Biochemist: What is the target, and where does the binder sit?

Structural biologist: It is phosphoribosylpyrophosphate synthetase from Bacteroidota, possibly just one domain. The binder, a nanobody, is modelled against a strand surface with neighbouring helices and loops. Every structure and outcome here is computed, with no affinity measurement behind it.

Biochemist: These are the sequences, numbered sequentially along each chain rather than by an antibody scheme.

Target: MDQKFHYATVTEAISQLKEQGYTLDFNLIENQFKAGEQAFAANEFEIVDLYRYEGASDPADEAIVYALASASGIKGILVSGYGISTDDASTESLQQLHYKYQQSQQR

Starting nanobody: QVQLQESGGGLVQPGGSLRLSCAASGDISGVIILGWYRQSPGKQRELVATILRSGITYHVYSVKGRFTISRENAKNAWYLQMNSLKPEDTGVYYCHAEWTVFSSSWGQGTQVTVSS

Folding the sequences together gives this model.
């Protein structure tokens, strides 16, 4: 049950996002979203939506699937999870993106 | 289903200005991407400008410096200010909204004609 739900949730989210044009697989390094040889400044992007995925054995171990878009039409996915380290500037950039997203969700 | 309605098109001389408006029947404050597209005779619909929920904007090269997209969430509307219009700007202009990852809407279009 947990294993089926776990893979279906994360894998299906990624598959559905790709069908909607979120086809780039990003890493966030040195304030840039990188996909293969392409690199984009993180401050050009906004979180369109996010999907939280919690570990079955430890709820504190979670992954987040981010749908990201720039105004110029670049769309991609970032998967962030427990144990993934980023540099300080990238951490701040991700926190800024989260803050803007949370404000857009307030009543 | 949220409806979009463009207004503000018309006939104008080269060098003139127009302001297009898109009115939405629902709240746009959380809408991810709002945009303007155009379709010139014999061509495919092309992007003109976009504005993100955060206010970040993009304008295609051919209109950069002449057109300005803006949004007014309190009025559920966004705009395209078109200055220094040229005959090549002639076409049908469409507003577009990406409500969610899985949902978007188009307006019906408004004609802009730039001629002497």
């Amino acid at each position: 049950m947990d294993q089926k739900f776990h893979y279906a949730t994360v894998t299906e989210a990624i598959s559905q996002l790709k069908e909607q044009g979120y086809t780039l697989d990003f890493n966030l390094i040195e304030n840039q979203f990188k996909a293969g040889e392409q690199a984009f400044a993180a401050n050009e992007f906004e979180i369109v939506d996010l999907y939280r995925y919690e570990g079955a054995s430890d709820p504190a171990d979670e992954a987040i699937v981010y749908a990201l878009a720039s105004a110029s039409g670049i769309k991609g996915i970032l998967v962030s999870g427990y144990g993934i380290s980023t540099d300080d500037a990238s951490t701040e950039s991700l926190q800024q993106l989260h803050y803007k997203y949370q404000q857009s969700q307030q009543r | 289903q949220v409806q979009l309605q463009e207004s503000g098109g018309g006939l104008v001389q080269p060098g003139g200005s127009l302001r297009l408006s898109c009115a939405a029947s629902g709240d746009i404050s959380g809408v991810i991407i709002l945009g303007w597209y155009r379709q010139s005779p014999g061509k495919q619909r092309e992007l003109v400008a976009t504005i993100l929920r955060s206010g970040i904007t993009y304008h295609v090269y051919s209109v950069k410096g002449r057109f300005t997209i803006s949004r007014e969430n309190a009025k559920n509307a966004w705009y395209l200010q078109m200055n220094s219009l040229k005959p090549e700007d002639t076409g049908v202009y469409y507003c577009h909204a990406e409500w969610t990852v899985f949902s978007s809407s188009w307006g019906q279009g408004t004609q802009v004609t730039v001629s002497s």

The first design changes binder Arg53 to Trp, in CDR2. What does the arginine touch?

Structural biologist: It hydrogen-bonds to target Glu46, Ser104 and the Ile47 backbone. The substitution is predicted to be highly advantageous and becomes the baseline. Trp53 keeps the backbone bond to Glu46 and lies against target Lys100, Gln103 and Ser104. Binder Ile33 also gains contact with target Val48, and binder Glu98 bonds to target Tyr22. Covering the helix with a broad ring probably outweighs the lost hydrogen bonds.

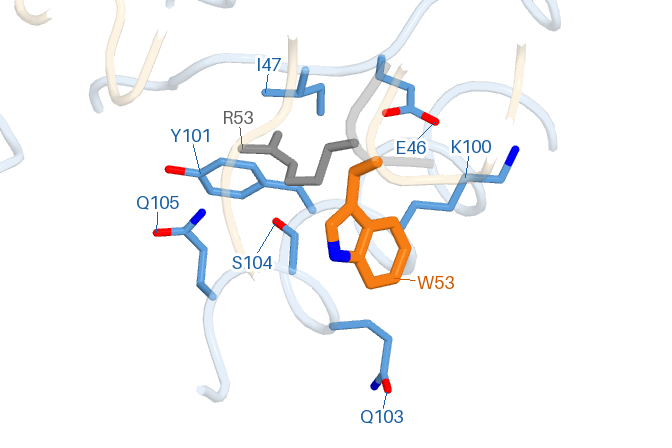
Arg53 to Trp near target Glu46, Lys100, Gln103 and Ser104, with the old side chain gray, the new one orange and target residues blue. Here and below, any dashes link polar atoms that lie close in one sampled model; only those that persist from model to model count as bonds in the text.

Biochemist: What about Gly30 to Asn, Trp53 to Arg, Ile56 to Arg and Thr100 to Ser together?

Structural biologist: Trp53 covers that helix, while Gly30, Ile56 and Thr100 only graze the target. The predicted effect is strongly negative. Asn30 meets target Ser104, Arg53 forms a salt bridge with Glu46, Arg56 bonds to the Asn43 backbone, and Ser100 has no stable contact. The new Ile33 and Glu98 contacts vanish. Losing tryptophan is a likely contributor, though not isolated here.

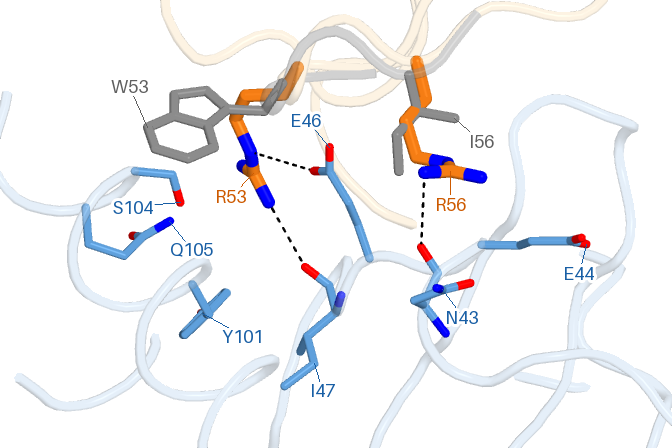
Trp53 to Arg and Ile56 to Arg near target Asn43, Glu44, Glu46 and Ser104.

Biochemist: And Ile32 to Val, in CDR1?

Structural biologist: Ile32 rests on target Val48. Shortening it is expected to reduce affinity. Valine still reaches Val48, but neighbouring Ile33 no longer does, so the extra carbon may help seat the loop.

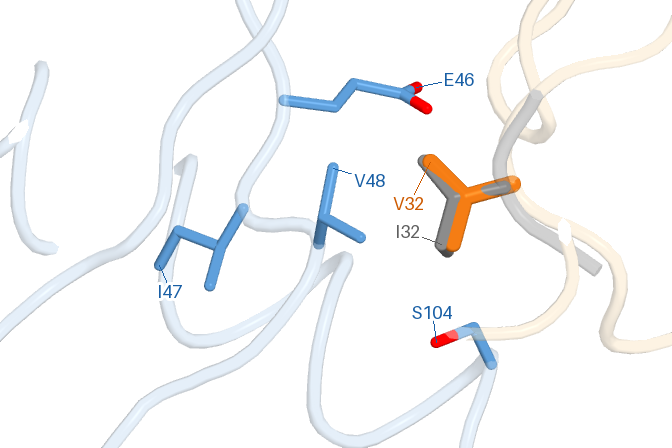
Ile32 to Val beside target Val48.

Biochemist: How do Ser29 to Tyr, Ile33 to Trp, Tyr58 to Leu and Phe102 to Trp fare?

Structural biologist: Ser29 brushes target Arg107, Ile33 meets Val48, Tyr58 covers Ala71 and Ser72, and Phe102 touches Tyr7, Gln16, Leu17 and Gln20. This design is predicted to be severely damaging. It cannot be placed reliably on the target. Larger rings might crowd the interface, but no single substitution can be blamed.

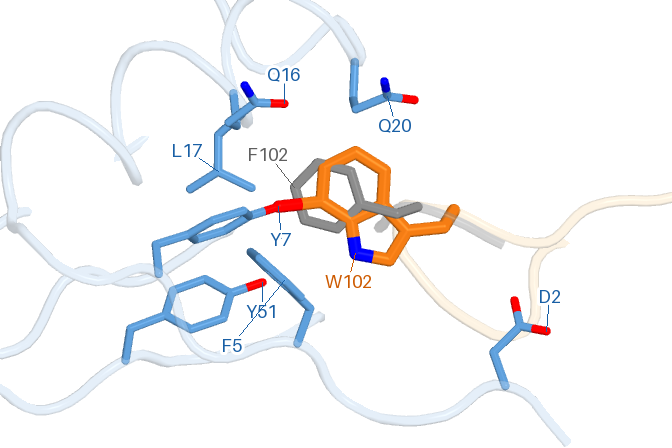
Phe102 to Trp near target Tyr7, Gln16, Leu17 and Gln20.

Biochemist: What happens with Ser29 to Asp and Leu52 to His?

Structural biologist: Ser29 is peripheral, whereas Leu52 nestles against target Glu46, Ser70 and Ala71. The pair is expected to reduce affinity sharply, and no trustworthy binding arrangement emerges. A polar ring may suit leucine's niche poorly, although aspartate could contribute too.

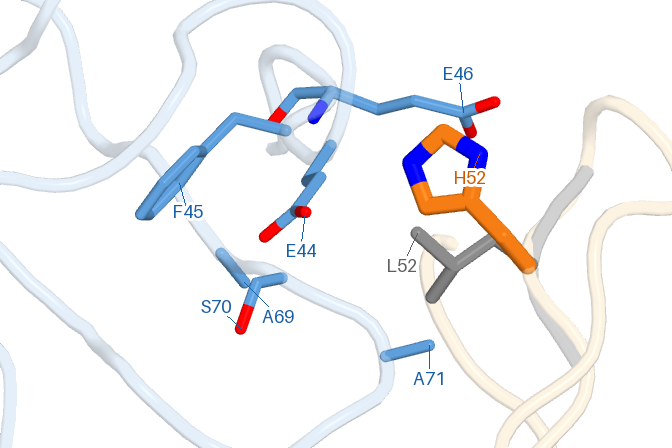
Leu52 to His, overlaid on the earlier design's pose, near target Glu46, Ser70 and Ala71.

Biochemist: And Ser29 to Gly with Ile32 to Leu?

Structural biologist: Ser29 skims target Arg107, and Ile32 sits on Val48. The predicted effect is negative and large. Gly29 makes only glancing contact and Leu32 still meets Val48, but binder Ile33, Glu98 and Phe102 lose target Val48, Tyr22 and Tyr7, respectively. Alongside the valine result, this suggests that isoleucine's shape matters, though glycine might also loosen the loop.

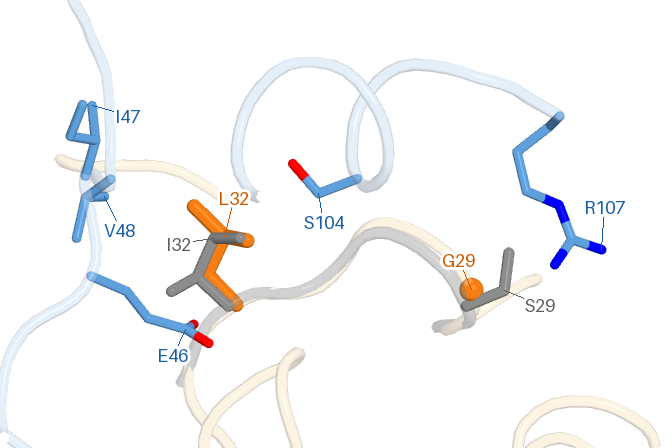
Ile32 to Leu and Ser29 to Gly near target Val48, Ser104 and Arg107.

Biochemist: In CDR3, what do Thr100 to Gly and Val101 to Pro do?

Structural biologist: Thr100 lightly touches target Gln3, Val48 and Asp49, and Val101 lies against Leu17, Gln20, Tyr22 and Val48. The pair is expected to enhance affinity and joins Trp53 in the baseline. Gly100 just skims Val48. Pro101 exchanges Gln20 for Asp49 while keeping the other partners, and binder Glu98 now leans on Val48. Glycine may permit a turn that proline fixes against this largely hydrophobic patch.

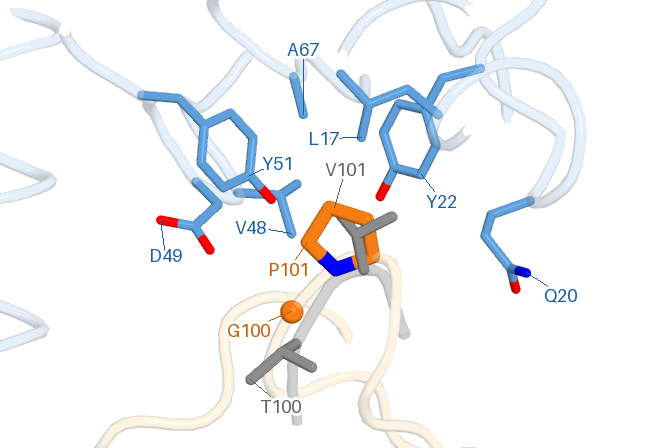
Val101 to Pro and Thr100 to Gly near target Leu17, Tyr22, Val48 and Asp49.

Biochemist: Suppose Ile56 to Arg and Glu98 to Asp accompany Gly100 to Thr and Pro101 to Val?

Structural biologist: Ile56 and Gly100 make little contact, Pro101 occupies that patch, and Glu98 touches target Tyr22 and Val48 and forms a salt bridge with Lys75. The combination is predicted to be very damaging, with no dependable placement. It undoes the favourable pair, and the shorter aspartate may struggle to reach Lys75.

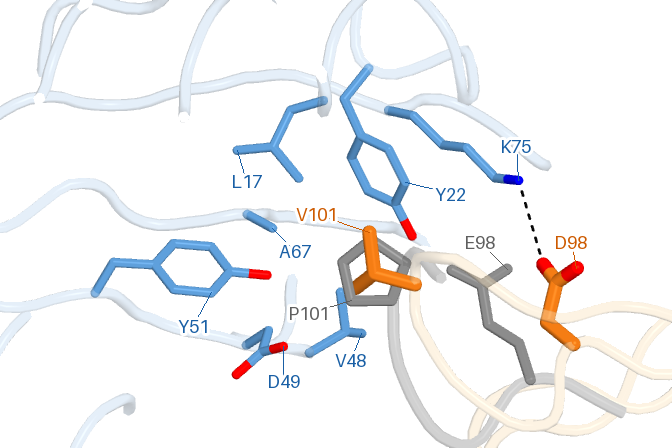
Pro101 to Val and Glu98 to Asp near target Tyr22, Val48 and Lys75.

Biochemist: What of Ile56 to Pro and Pro101 to Ser?

Structural biologist: Ile56 grazes target Asn43, Glu46 and Ala71, while Pro101 contacts Leu17, Tyr22, Val48 and Asp49. A steeply negative effect is predicted, and the binder's position becomes uncertain. Serine offers little hydrophobic surface, and proline could distort CDR2; either might be responsible.

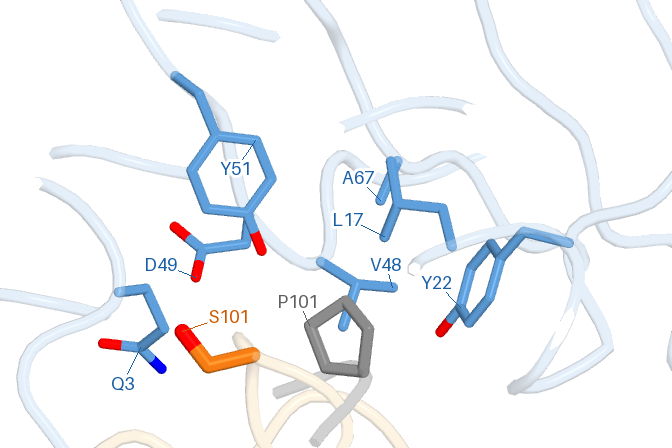
Pro101 to Ser, overlaid on the earlier design's pose, near target Leu17, Tyr22 and Val48.

Biochemist: And Tyr58 to Arg alone?

Structural biologist: The tyrosine covers target Ala71 and Ser72. Replacing it is predicted to be damaging. Arginine keeps both contacts and adds a salt bridge to target Glu44, so the contacts alone don't explain this. Perhaps a ring fits this loop better than a flexible chain.

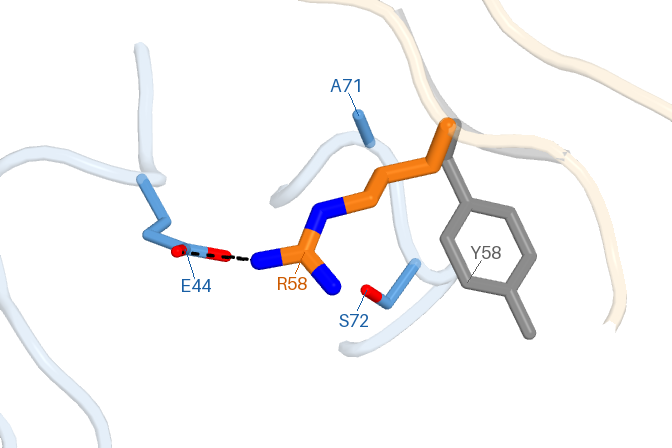
Tyr58 to Arg near target Glu44, Ala71 and Ser72.

Biochemist: How about Ile56 to Leu with Tyr58 to His?

Structural biologist: Ile56 has only light contacts, and Tyr58 lies over that same loop. The pair is predicted to be tolerated, with essentially no change, so the baseline stays. Leu56 reaches target Glu44 and His58 retains Ala71 and Ser72, while binder Glu98 slips off Val48. A smaller ring seems sufficient.

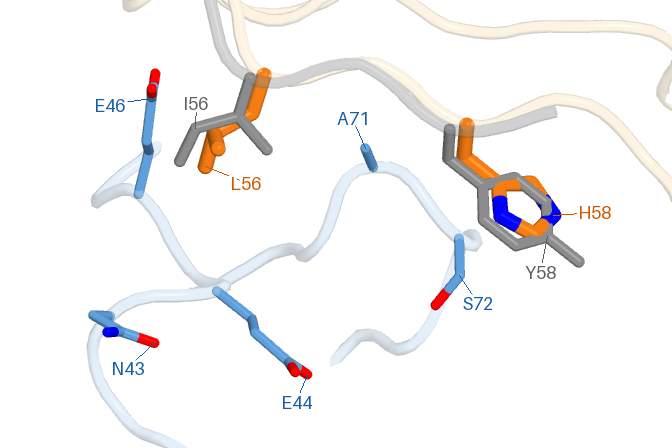
Ile56 to Leu and Tyr58 to His near target Glu44, Ala71 and Ser72.

Biochemist: What do Ser29 to Arg, Val31 to Ala, Leu34 to Ala and Tyr58 to His give?

Structural biologist: Ser29 brushes target Arg107, Val31 and Leu34 have no lasting target contact, and Tyr58 covers Ala71 and Ser72. The predicted effect is positive, and all four enter the baseline. Arg29 lies against target Gln105 and hydrogen-bonds to it, His58 keeps tyrosine's partners, and neither alanine engages the target. Binder Ile56 gains target Glu44, while Trp53 loses Lys100 and Glu98 loses Tyr22 and Val48. Arginine's reach may help, but the alanines could also reshape CDR1.

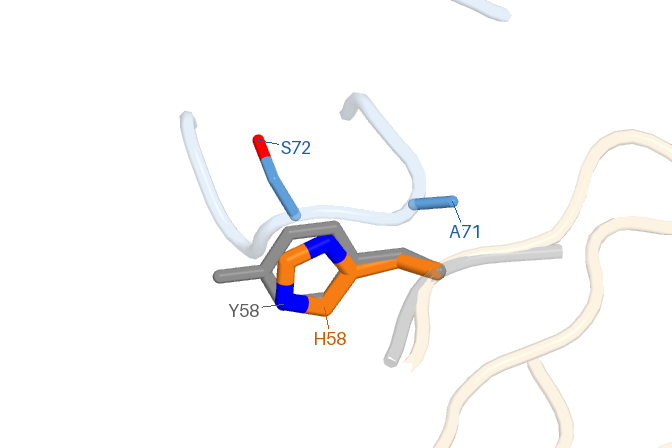
Tyr58 to His beside target Ala71 and Ser72.

Biochemist: And Glu98 to Leu?

Structural biologist: Glu98 forms the salt bridge with target Lys75. This substitution is expected to reduce affinity greatly. Leucine touches target Val48 but cannot pair with lysine, which suggests that the charge is worth more than the added hydrophobic contact.

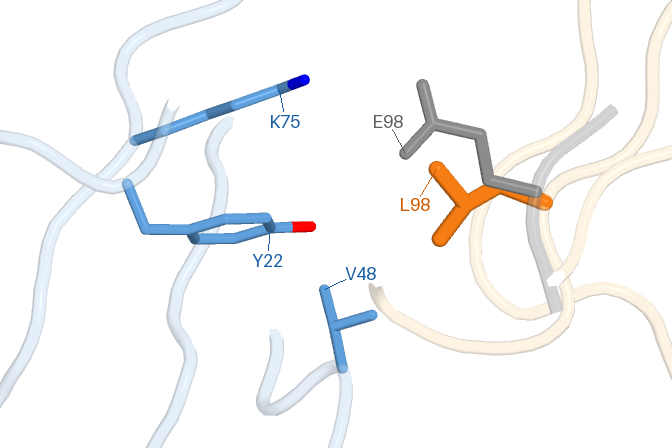
Glu98 to Leu near target Tyr22, Val48 and Lys75.

Biochemist: What about Ile33 to Arg, Trp53 to Arg, Gly100 to Asn and Pro101 to Ile?

Structural biologist: Ile33 and Pro101 both rest on target Val48, Gly100 skims it, and Trp53 meets Glu46, Gln103 and Ser104. Together they are predicted to be heavily damaging. Arg33 and Arg53 bond to the target backbone at Ala71 and Ile47, Asn100 grazes Gln3, and Ile101 stays on the hydrophobic patch. Binder Arg29 leaves target Gln105 and approaches the similarly charged Arg107. Repulsion and lost nonpolar coverage may both contribute.

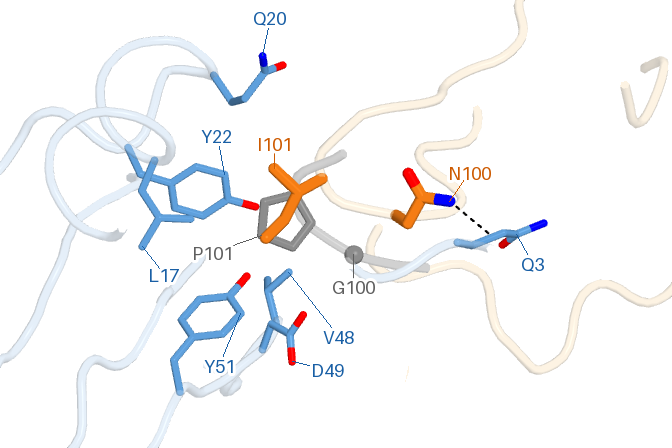
Pro101 to Ile and Gly100 to Asn near target Gln3, Leu17, Tyr22 and Val48.

Biochemist: And Arg29 to Ser with Trp53 to Arg?

Structural biologist: Arg29 holds target Gln105, and Trp53 touches Glu46, Gln103 and Ser104. The predicted effect is markedly negative. Ser29 finds no steady partner, Arg53 keeps only Ser104, and binder Ser54 loses target Lys100. Both substitutions probably loosen the modelled hold on this helix.

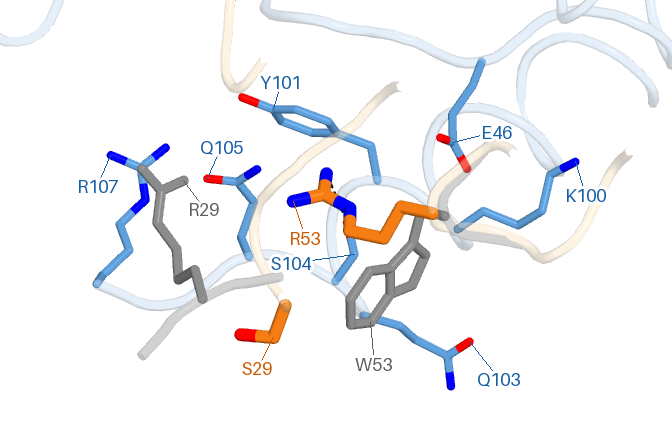
Trp53 to Arg and Arg29 to Ser near target Glu46, Gln103, Ser104 and Gln105.

Biochemist: What comes of Ile32 to Arg, Thr50 to Val, Ser54 to Tyr and His58 to Tyr?

Structural biologist: Ile32 meets target Val48, Thr50 bonds to the Ala71 backbone, Ser54 bonds to Glu46 through backbone and side chain, and His58 covers Ala71 and Ser72. This design is expected to reduce affinity substantially. Arg32 and Tyr54 gain bonds to target Ser104 and Lys100, and Tyr58 keeps histidine's partners. However, the side-chain bonds from positions 50 and 54 disappear, and binder Trp53 loses target Gln103. Those small hydroxyl residues may be hard to replace, though neither is changed alone.

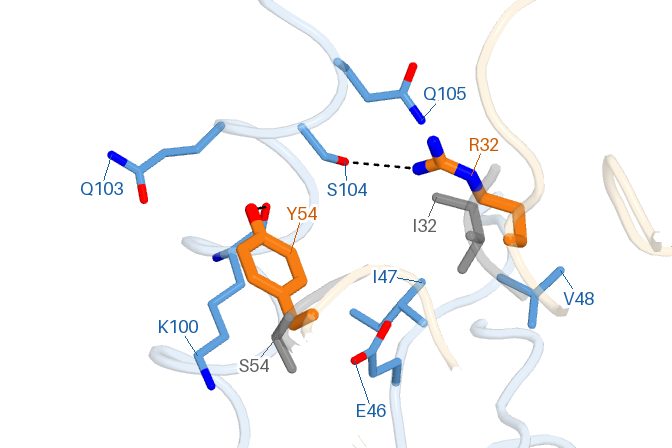
Ser54 to Tyr and Ile32 to Arg near target Glu46, Val48, Lys100 and Ser104.

Biochemist: Which design is best overall?

Structural biologist: The one carrying Arg29, Ala31, Ala34, Trp53, His58, Gly100 and Pro101. Its interface is confidently modelled, and it is predicted to be far better than the start.

Final nanobody: QVQLQESGGGLVQPGGSLRLSCAASGDIRGAIIAGWYRQSPGKQRELVATILWSGITHHVYSVKGRFTISRENAKNAWYLQMNSLKPEDTGVYYCHAEWGPFSSSWGQGTQVTVSS

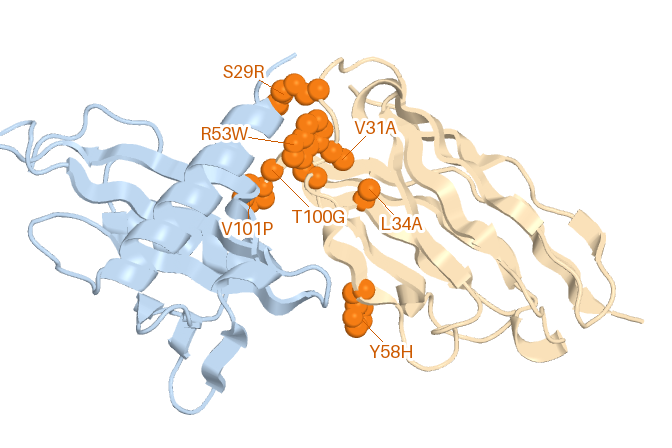
The whole final complex, with the target pale blue, the binder pale orange and side chains that differ from the start as orange spheres.

Biochemist: So what does this target want from a binder?

Structural biologist: The predictions favour nonpolar coverage secured by specific polar contacts. Single substitutions give the clearest support: tryptophan at binder position 53 against the helix bearing target Ser104, glutamate at 98 facing Lys75, isoleucine at 32 on Val48, and tyrosine over arginine at 58, where histidine also appears acceptable.

With less certainty, they favour binder Gly100 and Pro101, with Ile33 and Phe102, around target Leu17 and Val48. They also favour Leu52 beside target Ala71, the hydroxyls of Thr50 and Ser54 for Ala71 and Glu46, and Arg29 reaching Gln105.

They argue against removing the charge at 98, reshaping Ile32, or trading interface rings for arginine, even when that offers a new salt bridge.